The target is the bacterial 50S ribosomal protein L7/L12.

Target sequence: MAVAAVPGAGGGAAAGAAAAEEKTEFDVILGAAGEKKIQVIKVVRELTGLGLKEAKDLVDGAPKPVKERVTKAEADDMKKKLEEQGATVSIK

Starting nanobody, numbered sequentially along the chain: QLQLVESGGGLVQAGGSLRLSCTASGSVDIMGWFRQGPGKEREFVAYIDVTDGSTYYADSVKGRFTISRDNAKNTLYLQMNSLKSEDTAVYYCAALSRSYGWYTVWGKGTRVTVSS

This is the structural model for those sequences.
Amino acid sequence: MAVAAVPGAGGGAAAGAAAAEEKTEFDVILGAAGEKKIQVIKVVRELTGLGLKEAKDLVDGAPKPVKERVTKAEADDMKKKLEEQGATVSIK
Amino acid sequence: QLQLVESGGGLVQAGGSLRLSCTASGSVDIMGWFRQGPGKEREFVAYIDVTDGSTYYADSVKGRFTISRDNAKNTLYLQMNSLKSEDTAVYYCAALSRSYGWYTVWGKGTRVTVSS
């Protein structure tokens, strides 16, 4: 959490407390590509920035991690996009 | 190291049933079954997310195969009903774990032969 101190009175602006007890990092695992492998490869390229060969190798070698240590929102978005192409995805 | 031991394969007549088992020696997060028929590439059959119990099936086996897991025994099952000759393959158990850096661990496979 960002902290900003205001000099003088002890009522300076403080960054709000974060809910630090929640898991903040997630790993997105491609379990299987499904029937639309080419479309899944395209989505993997979009999500990871990998070149075509690297993305194809990832998809061909499933089950494999697509991306690690992302936020919950990012993980949910990646899962949705991959599943829209028929892939199976787990978030860990 | 994580090890996977499959059992339950065999020869069965079309229309019959088999149940495959796979026991893991350590912690797993995702487990599944894959198969490789003669002259074919390995293909997905079914998988289970150990964390939330979600299951997923290939279209070719939906309604005939059921994946399940006994958490106390760290054992994955595949109940195969209404078997067809096209189900003939070596069936492989696979698992992934964060503890092992997400690389896939494969069992040695168990052969299923469906005779007509």

Every structure and binding outcome described here comes from computation rather than experiment.

## Design 1: position 98

The first replacement is R to W at position 98 of the binder. R98 forms a salt bridge with target D27 and a hydrogen bond to the backbone of target K92, while lying near the like charge of target K23.

Modelled against the target, the variant shows a loss in affinity. It settles into no reliable pose, so W98 cannot be assigned contacts. Losing the arginine's polar links probably costs more than any relief from repulsion is worth. The starting design remains the running best.

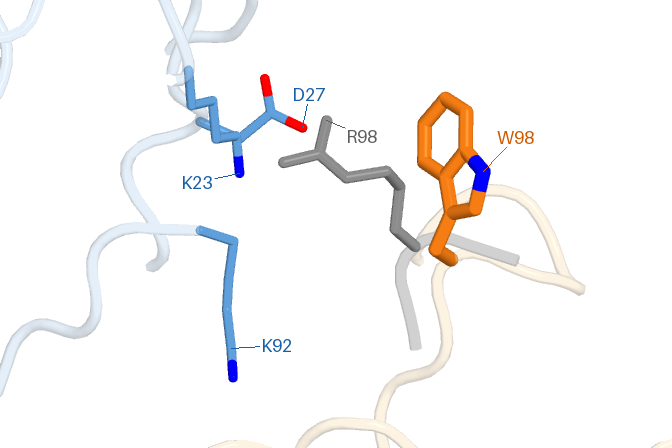
R to W at position 98, with the old side chain in gray, the new one in orange and target K23, D27 and K92 in blue. Here and below, any dashes link polar atoms that lie close in one sampled model; the description keeps to bonds found in a majority of the models.

## Design 2: position 94

The replacement is A to V at position 94, where the alanine makes no lasting contact with the target.

With this change, affinity is expected to increase. V94 rests against target P63, as binder F34 and L96 already do, and its two extra methyl groups probably fill out a nonpolar cradle for the proline ring. This design becomes the running best.

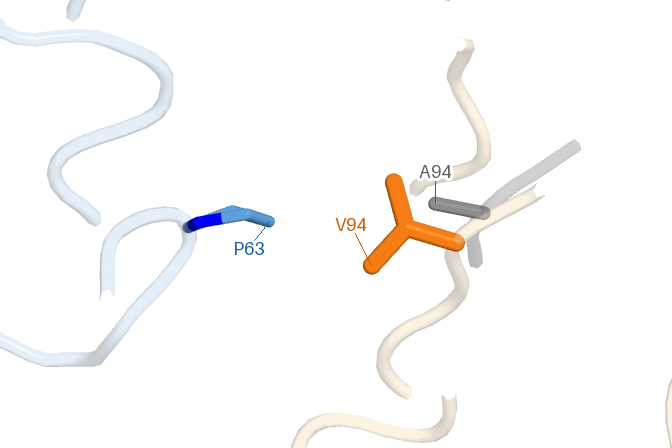
A to V at position 94, beside target P63.

## Design 3: positions 51 and 101

This design combines T to D at position 51 with G to S at position 101. T51 forms a hydrogen bond with target K92, while G101 has no regular partner on the target.

The prediction for the pair is that binding goes up. D51 makes a salt bridge with target K92, and S101 stays out of steady contact. Giving the lysine a charged partner is the likelier explanation, although the two effects are not separated. Both replacements pass into the running best.

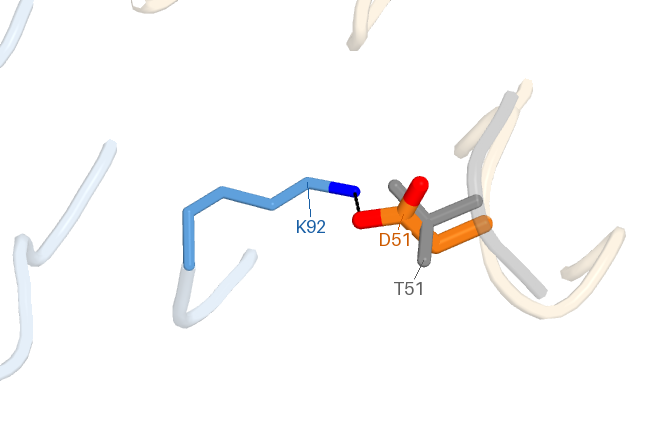
T to D at position 51, beside target K92.

## Design 4: position 51

D to W at position 51 exchanges the aspartate paired with target K92 for a large aromatic residue.

This variant is predicted to bind far less tightly than the running best. W51 only grazes target K92, and the backbone hydrogen bond from binder D29 to that lysine also disappears. An indole can in principle stack against a lysine's charge, but here it seems a poor substitute for a carboxylate. D51 stays.

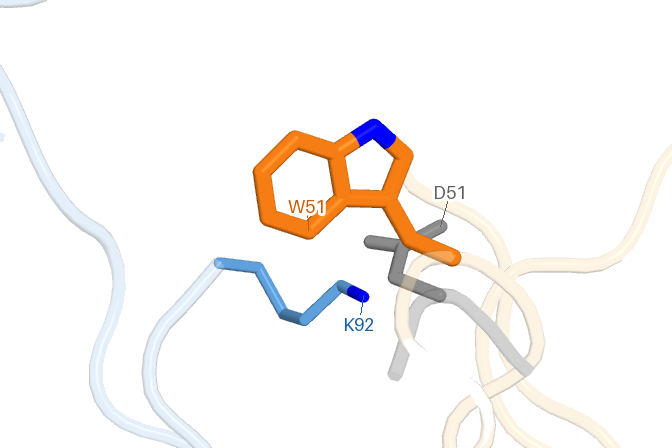
D to W at position 51, beside target K92.

## Design 5: position 98

R to D at position 98 reverses a charge. In the current model, R98 hydrogen-bonds to the backbone of target K92 and lies near target K23.

The predicted outcome is a loss of affinity. D98 lacks the hydrogen bond and sits close to target D27. Although the nearby lysines might seem to invite an acid, repulsion between the two carboxylates appears to count for more. R98 is kept.

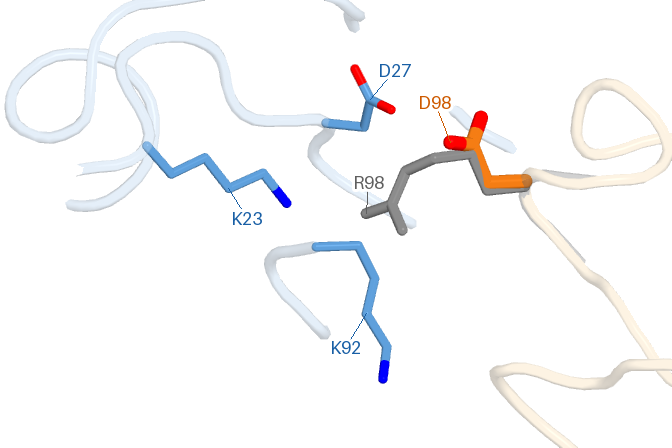
R to D at position 98, with target K23, D27 and K92.

## Design 6: position 103

The replacement is Y to K at position 103, where the tyrosine has no persistent contact with the target.

Set against the target, the variant shows essentially no change in computed affinity. K103 finds no partner either, which probably explains why so different a side chain is tolerated. The running best keeps Y103.

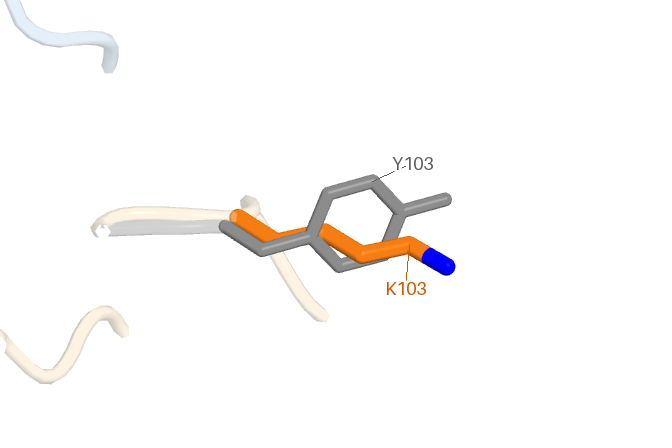
Y to K at position 103, with no target residue near enough to be drawn.

## Design 7: position 30

I to V at position 30 removes one carbon from a side chain that lies against target I29 and K92.

With valine in place, affinity is predicted to increase. V30 only brushes target I29, S90 and K92, so its own contacts do not explain the gain. One possibility is that the smaller residue lets its neighbours settle more closely onto the target. V30 joins the running best.

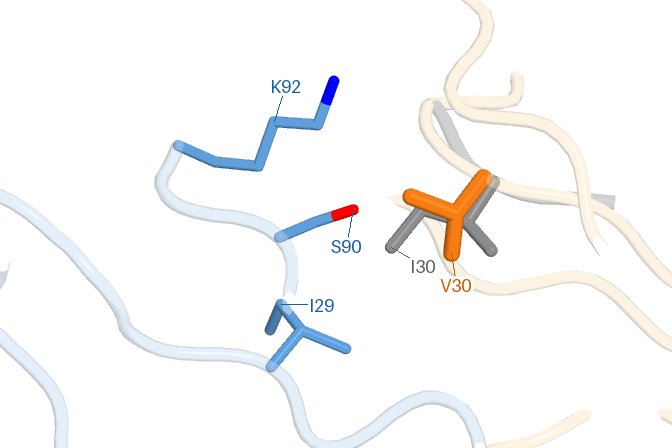
I to V at position 30, with target I29, S90 and K92.

## Design 8: position 47

The replacement is Y to I at position 47. The tyrosine covers target G31 and T88 and forms a hydrogen bond with target S90.

The computed call is that binding falls sharply. I47 touches target G31 and P63, but no longer holds T88 or S90. A glycine leaves a strand's surface open to a flat ring, and a branched aliphatic residue probably fits there less well, besides offering no hydroxyl. Y47 is retained.

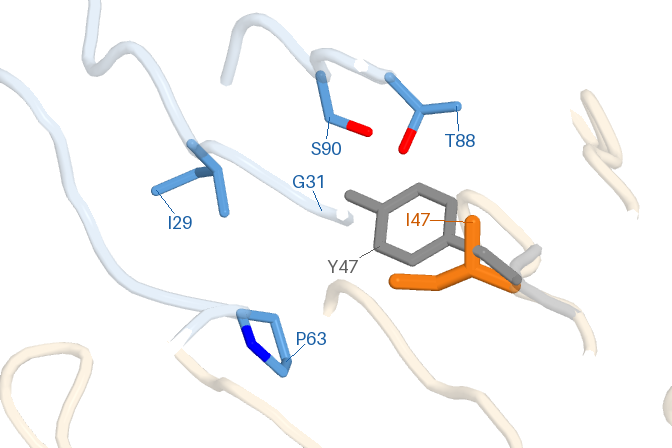
Y to I at position 47, with target I29, G31, P63, T88 and S90.

## Design 9: position 98

This design makes the replacement R to E at position 98. In the running best, R98 pairs with target D27, bonds to the backbone of target K92 and remains near target K23.

The variant is expected to bind much less tightly than the running best. E98 makes neither link and brings its negative charge close to target D27. Together with the tryptophan and aspartate results, this suggests that the site prefers a positively charged hydrogen-bond donor. R98 stays.

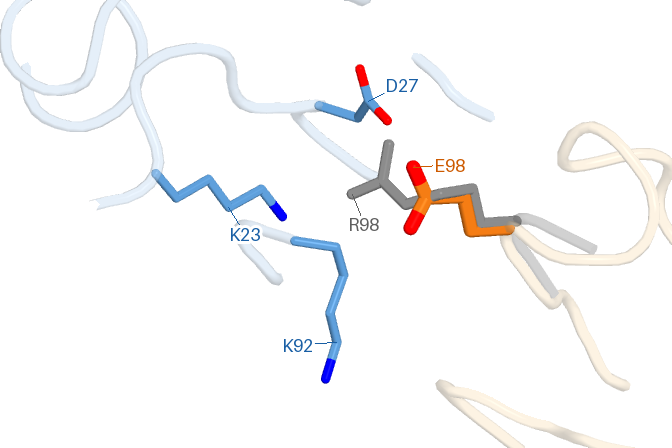
R to E at position 98, with target K23, D27 and K92.

## Design 10: positions 96 and 102

L to V at position 96 accompanies W to S at position 102. L96 leans on target P63 and K64. W102 spreads across target D27, I29, P65, E68 and K92, with a hydrogen bond to D27.

For this pair, the predicted outcome is a large loss of affinity. V96 contacts target I29 and P63, while S102 touches target P65 and hydrogen-bonds to target E68. Binder R98 also loses its links to target D27 and K92. The new hydrogen bonds probably cannot make up for the broad indole surface, though the change at 96 may contribute. Neither replacement is kept.

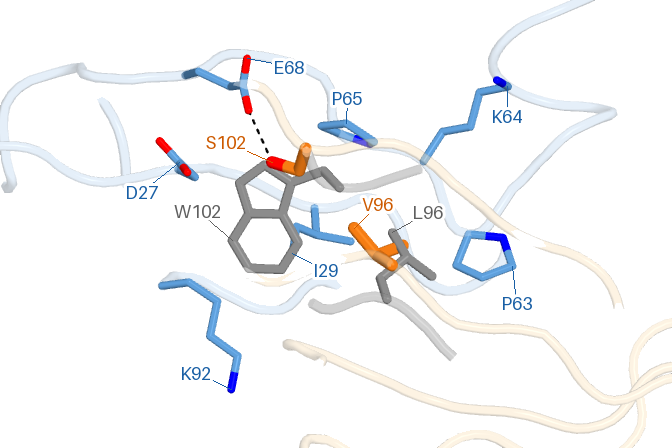
W to S at position 102 and L to V at position 96, with target D27, I29, P63, K64, P65, E68 and K92.

## Design 11: positions 30 and 56

The replacements are V to W at position 30 and Y to L at position 56. V30 lightly touches target I29, S90 and K92, and Y56 rests on target T88.

Modelled against the target, the variant shows a large loss in affinity. W30 presses on target I29, G31 and P63 and bonds to S90, L56 still meets target T88, and binder E41 gains a salt bridge to target K37. However, binder Y47 leaves target G31 and T88, and binder D49 loses its bond to target S90. The tryptophan plausibly displaces better-suited neighbours, although its effect is not isolated. The running best is unchanged.

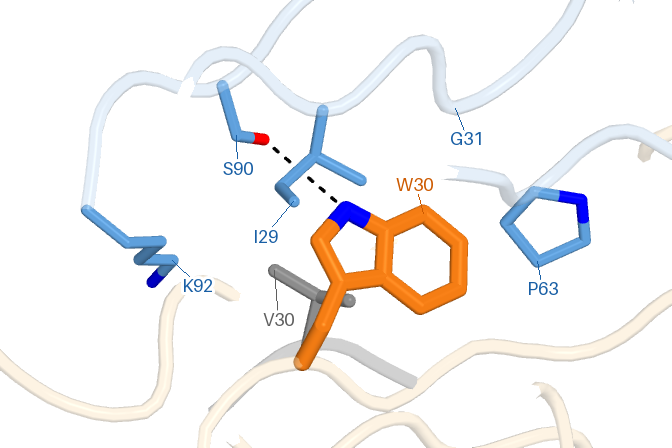
V to W at position 30, with target I29, G31, P63, S90 and K92.

## Design 12: position 96

L to K at position 96 replaces the leucine that sits against target P63 and K64.

With lysine here, affinity is expected to decrease steeply. No dependable pose emerges, so any explanation is tentative. A charge would be costly to bury beside the proline, and target K64 could repel it. L96 remains.

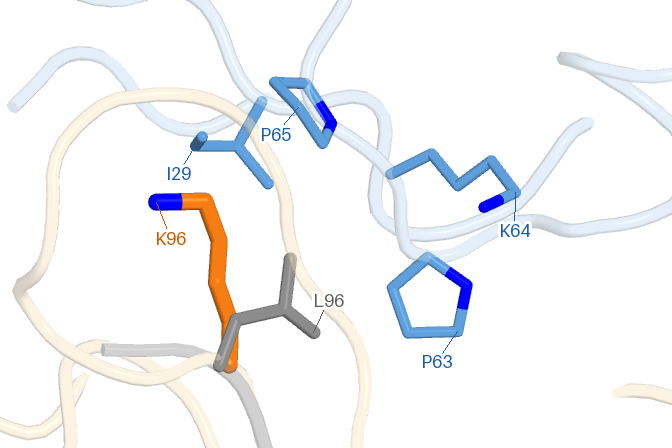
L to K at position 96, with the variant laid onto the earlier design's pose beside target I29, P63, K64 and P65.

## Design 13: positions 54 and 94

This design pairs S to T at position 54 with V to A at position 94. S54 has no stable target contact, while V94 meets target P63.

The prediction is that binding goes down by a wide margin. T54 gains no partner and A94 still reaches target P63, so the contacts alone do not account for the drop. Thinner packing around the proline would agree with design 2, but an effect of T54 cannot be excluded. Neither replacement is carried forward.

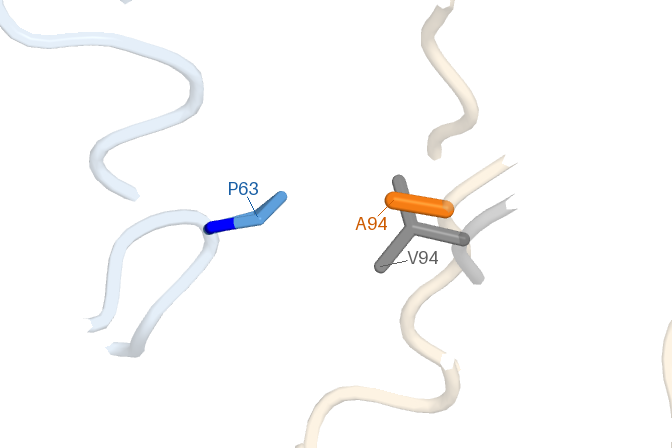
V to A at position 94, beside target P63.

## Design 14: positions 30 and 47

V to Y at position 30 comes with Y to H at position 47. V30 skims target I29, S90 and K92, while Y47 covers target G31 and T88 and bonds to S90.

The variant is predicted to bind far less tightly than the running best. Y30 lies against target G31 and P63. H47 keeps the tyrosine's packing partners but not its hydrogen bond, and binder T104 no longer rests on target P63. Crowding at 30, the missing bond at 47, or both may be responsible. V30 and Y47 stay.

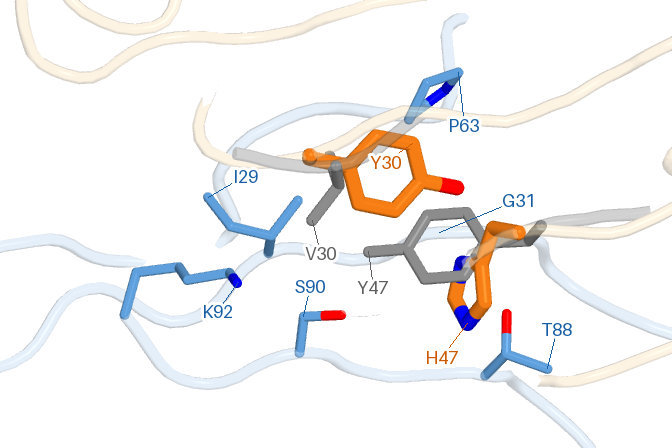
Y to H at position 47 and V to Y at position 30, with target I29, G31, P63, T88, S90 and K92.

## Design 15: positions 47 and 51

The replacements are Y to T at position 47 and D to Y at position 51. Y47 engages target G31, T88 and S90, and D51 pairs with target K92.

The computed outcome is a large loss of affinity. T47 holds no steady contact, Y51 scarcely reaches target K92, and binder T104 and W106 lose their packing against target P63. Both replacements probably contribute, since each position proves sensitive when changed alone in earlier designs. Neither is adopted.

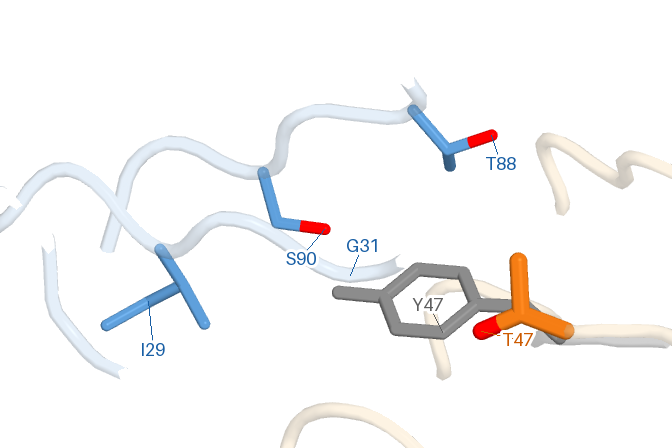
Y to T at position 47, with target I29, G31, T88 and S90.

## Design 16: position 102

W to V at position 102 replaces the indole that hydrogen-bonds to target D27 and also spans target I29, P65, E68 and K92.

Against the target, this variant shows a large loss in modelled affinity. V102 makes no lasting contact, and binder W106 parts from target P63. Binder L96 gains packing on target I29, as does binder R98 on target D27 and K92, apparently without making up the difference. The single replacement suggests that nonpolar character is not enough without the indole's reach and hydrogen bond. W102 is kept.

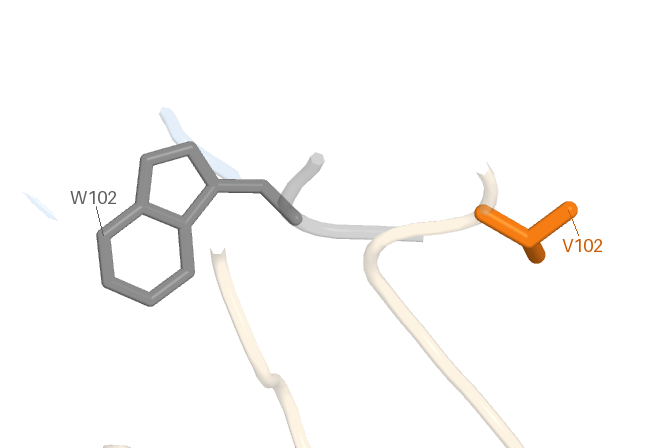
W to V at position 102, with the old binder laid onto the new pose and no target residue near enough to be drawn.

## What the predictions favor

The overall best is design 7, which is predicted to bind far more tightly than the starting nanobody. It carries I to V at position 30, T to D at position 51, A to V at position 94 and G to S at position 101.

Final sequence: QLQLVESGGGLVQAGGSLRLSCTASGSVDVMGWFRQGPGKEREFVAYIDVDDGSTYYADSVKGRFTISRDNAKNTLYLQMNSLKSEDTAVYYCVALSRSYSWYTVWGKGTRVTVSS

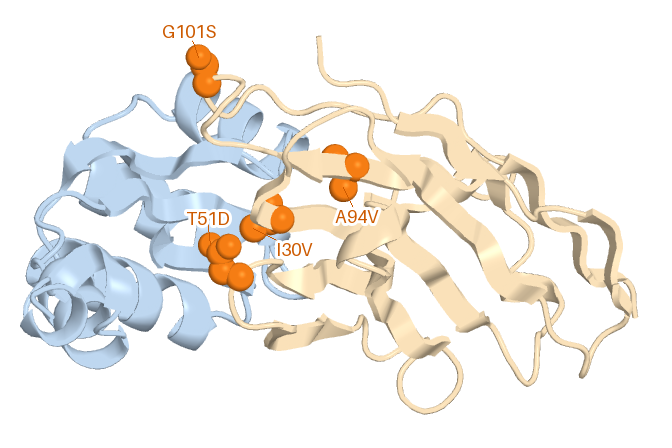
The whole final complex, with the target in pale blue, the binder in pale orange and the side chains that differ from the start as orange spheres.

The predictions favor a binder that surrounds target K92 with polar partners: salt bridges from D49 and D51, and backbone hydrogen bonds involving D29 and R98. Target D27 is best served by arginine at binder position 98 and tryptophan at 102. Target P63 suits a largely nonpolar cradle, built from binder F34, V94, L96, T104 and W106. Over target G31, T88 and S90, the preferred arrangement is a tyrosine at 47, supplying both ring and hydroxyl, with a compact valine at 30.

The predictions argue against acids or tryptophan at 98, aromatic residues at 51, lysine at 96 and smaller side chains at 47 or 102. Alanine is less favored than valine at 94. Large rings at 30 also look unfavorable, although they appear only alongside other replacements: the contacts they add come with the loss of others that the binder already makes.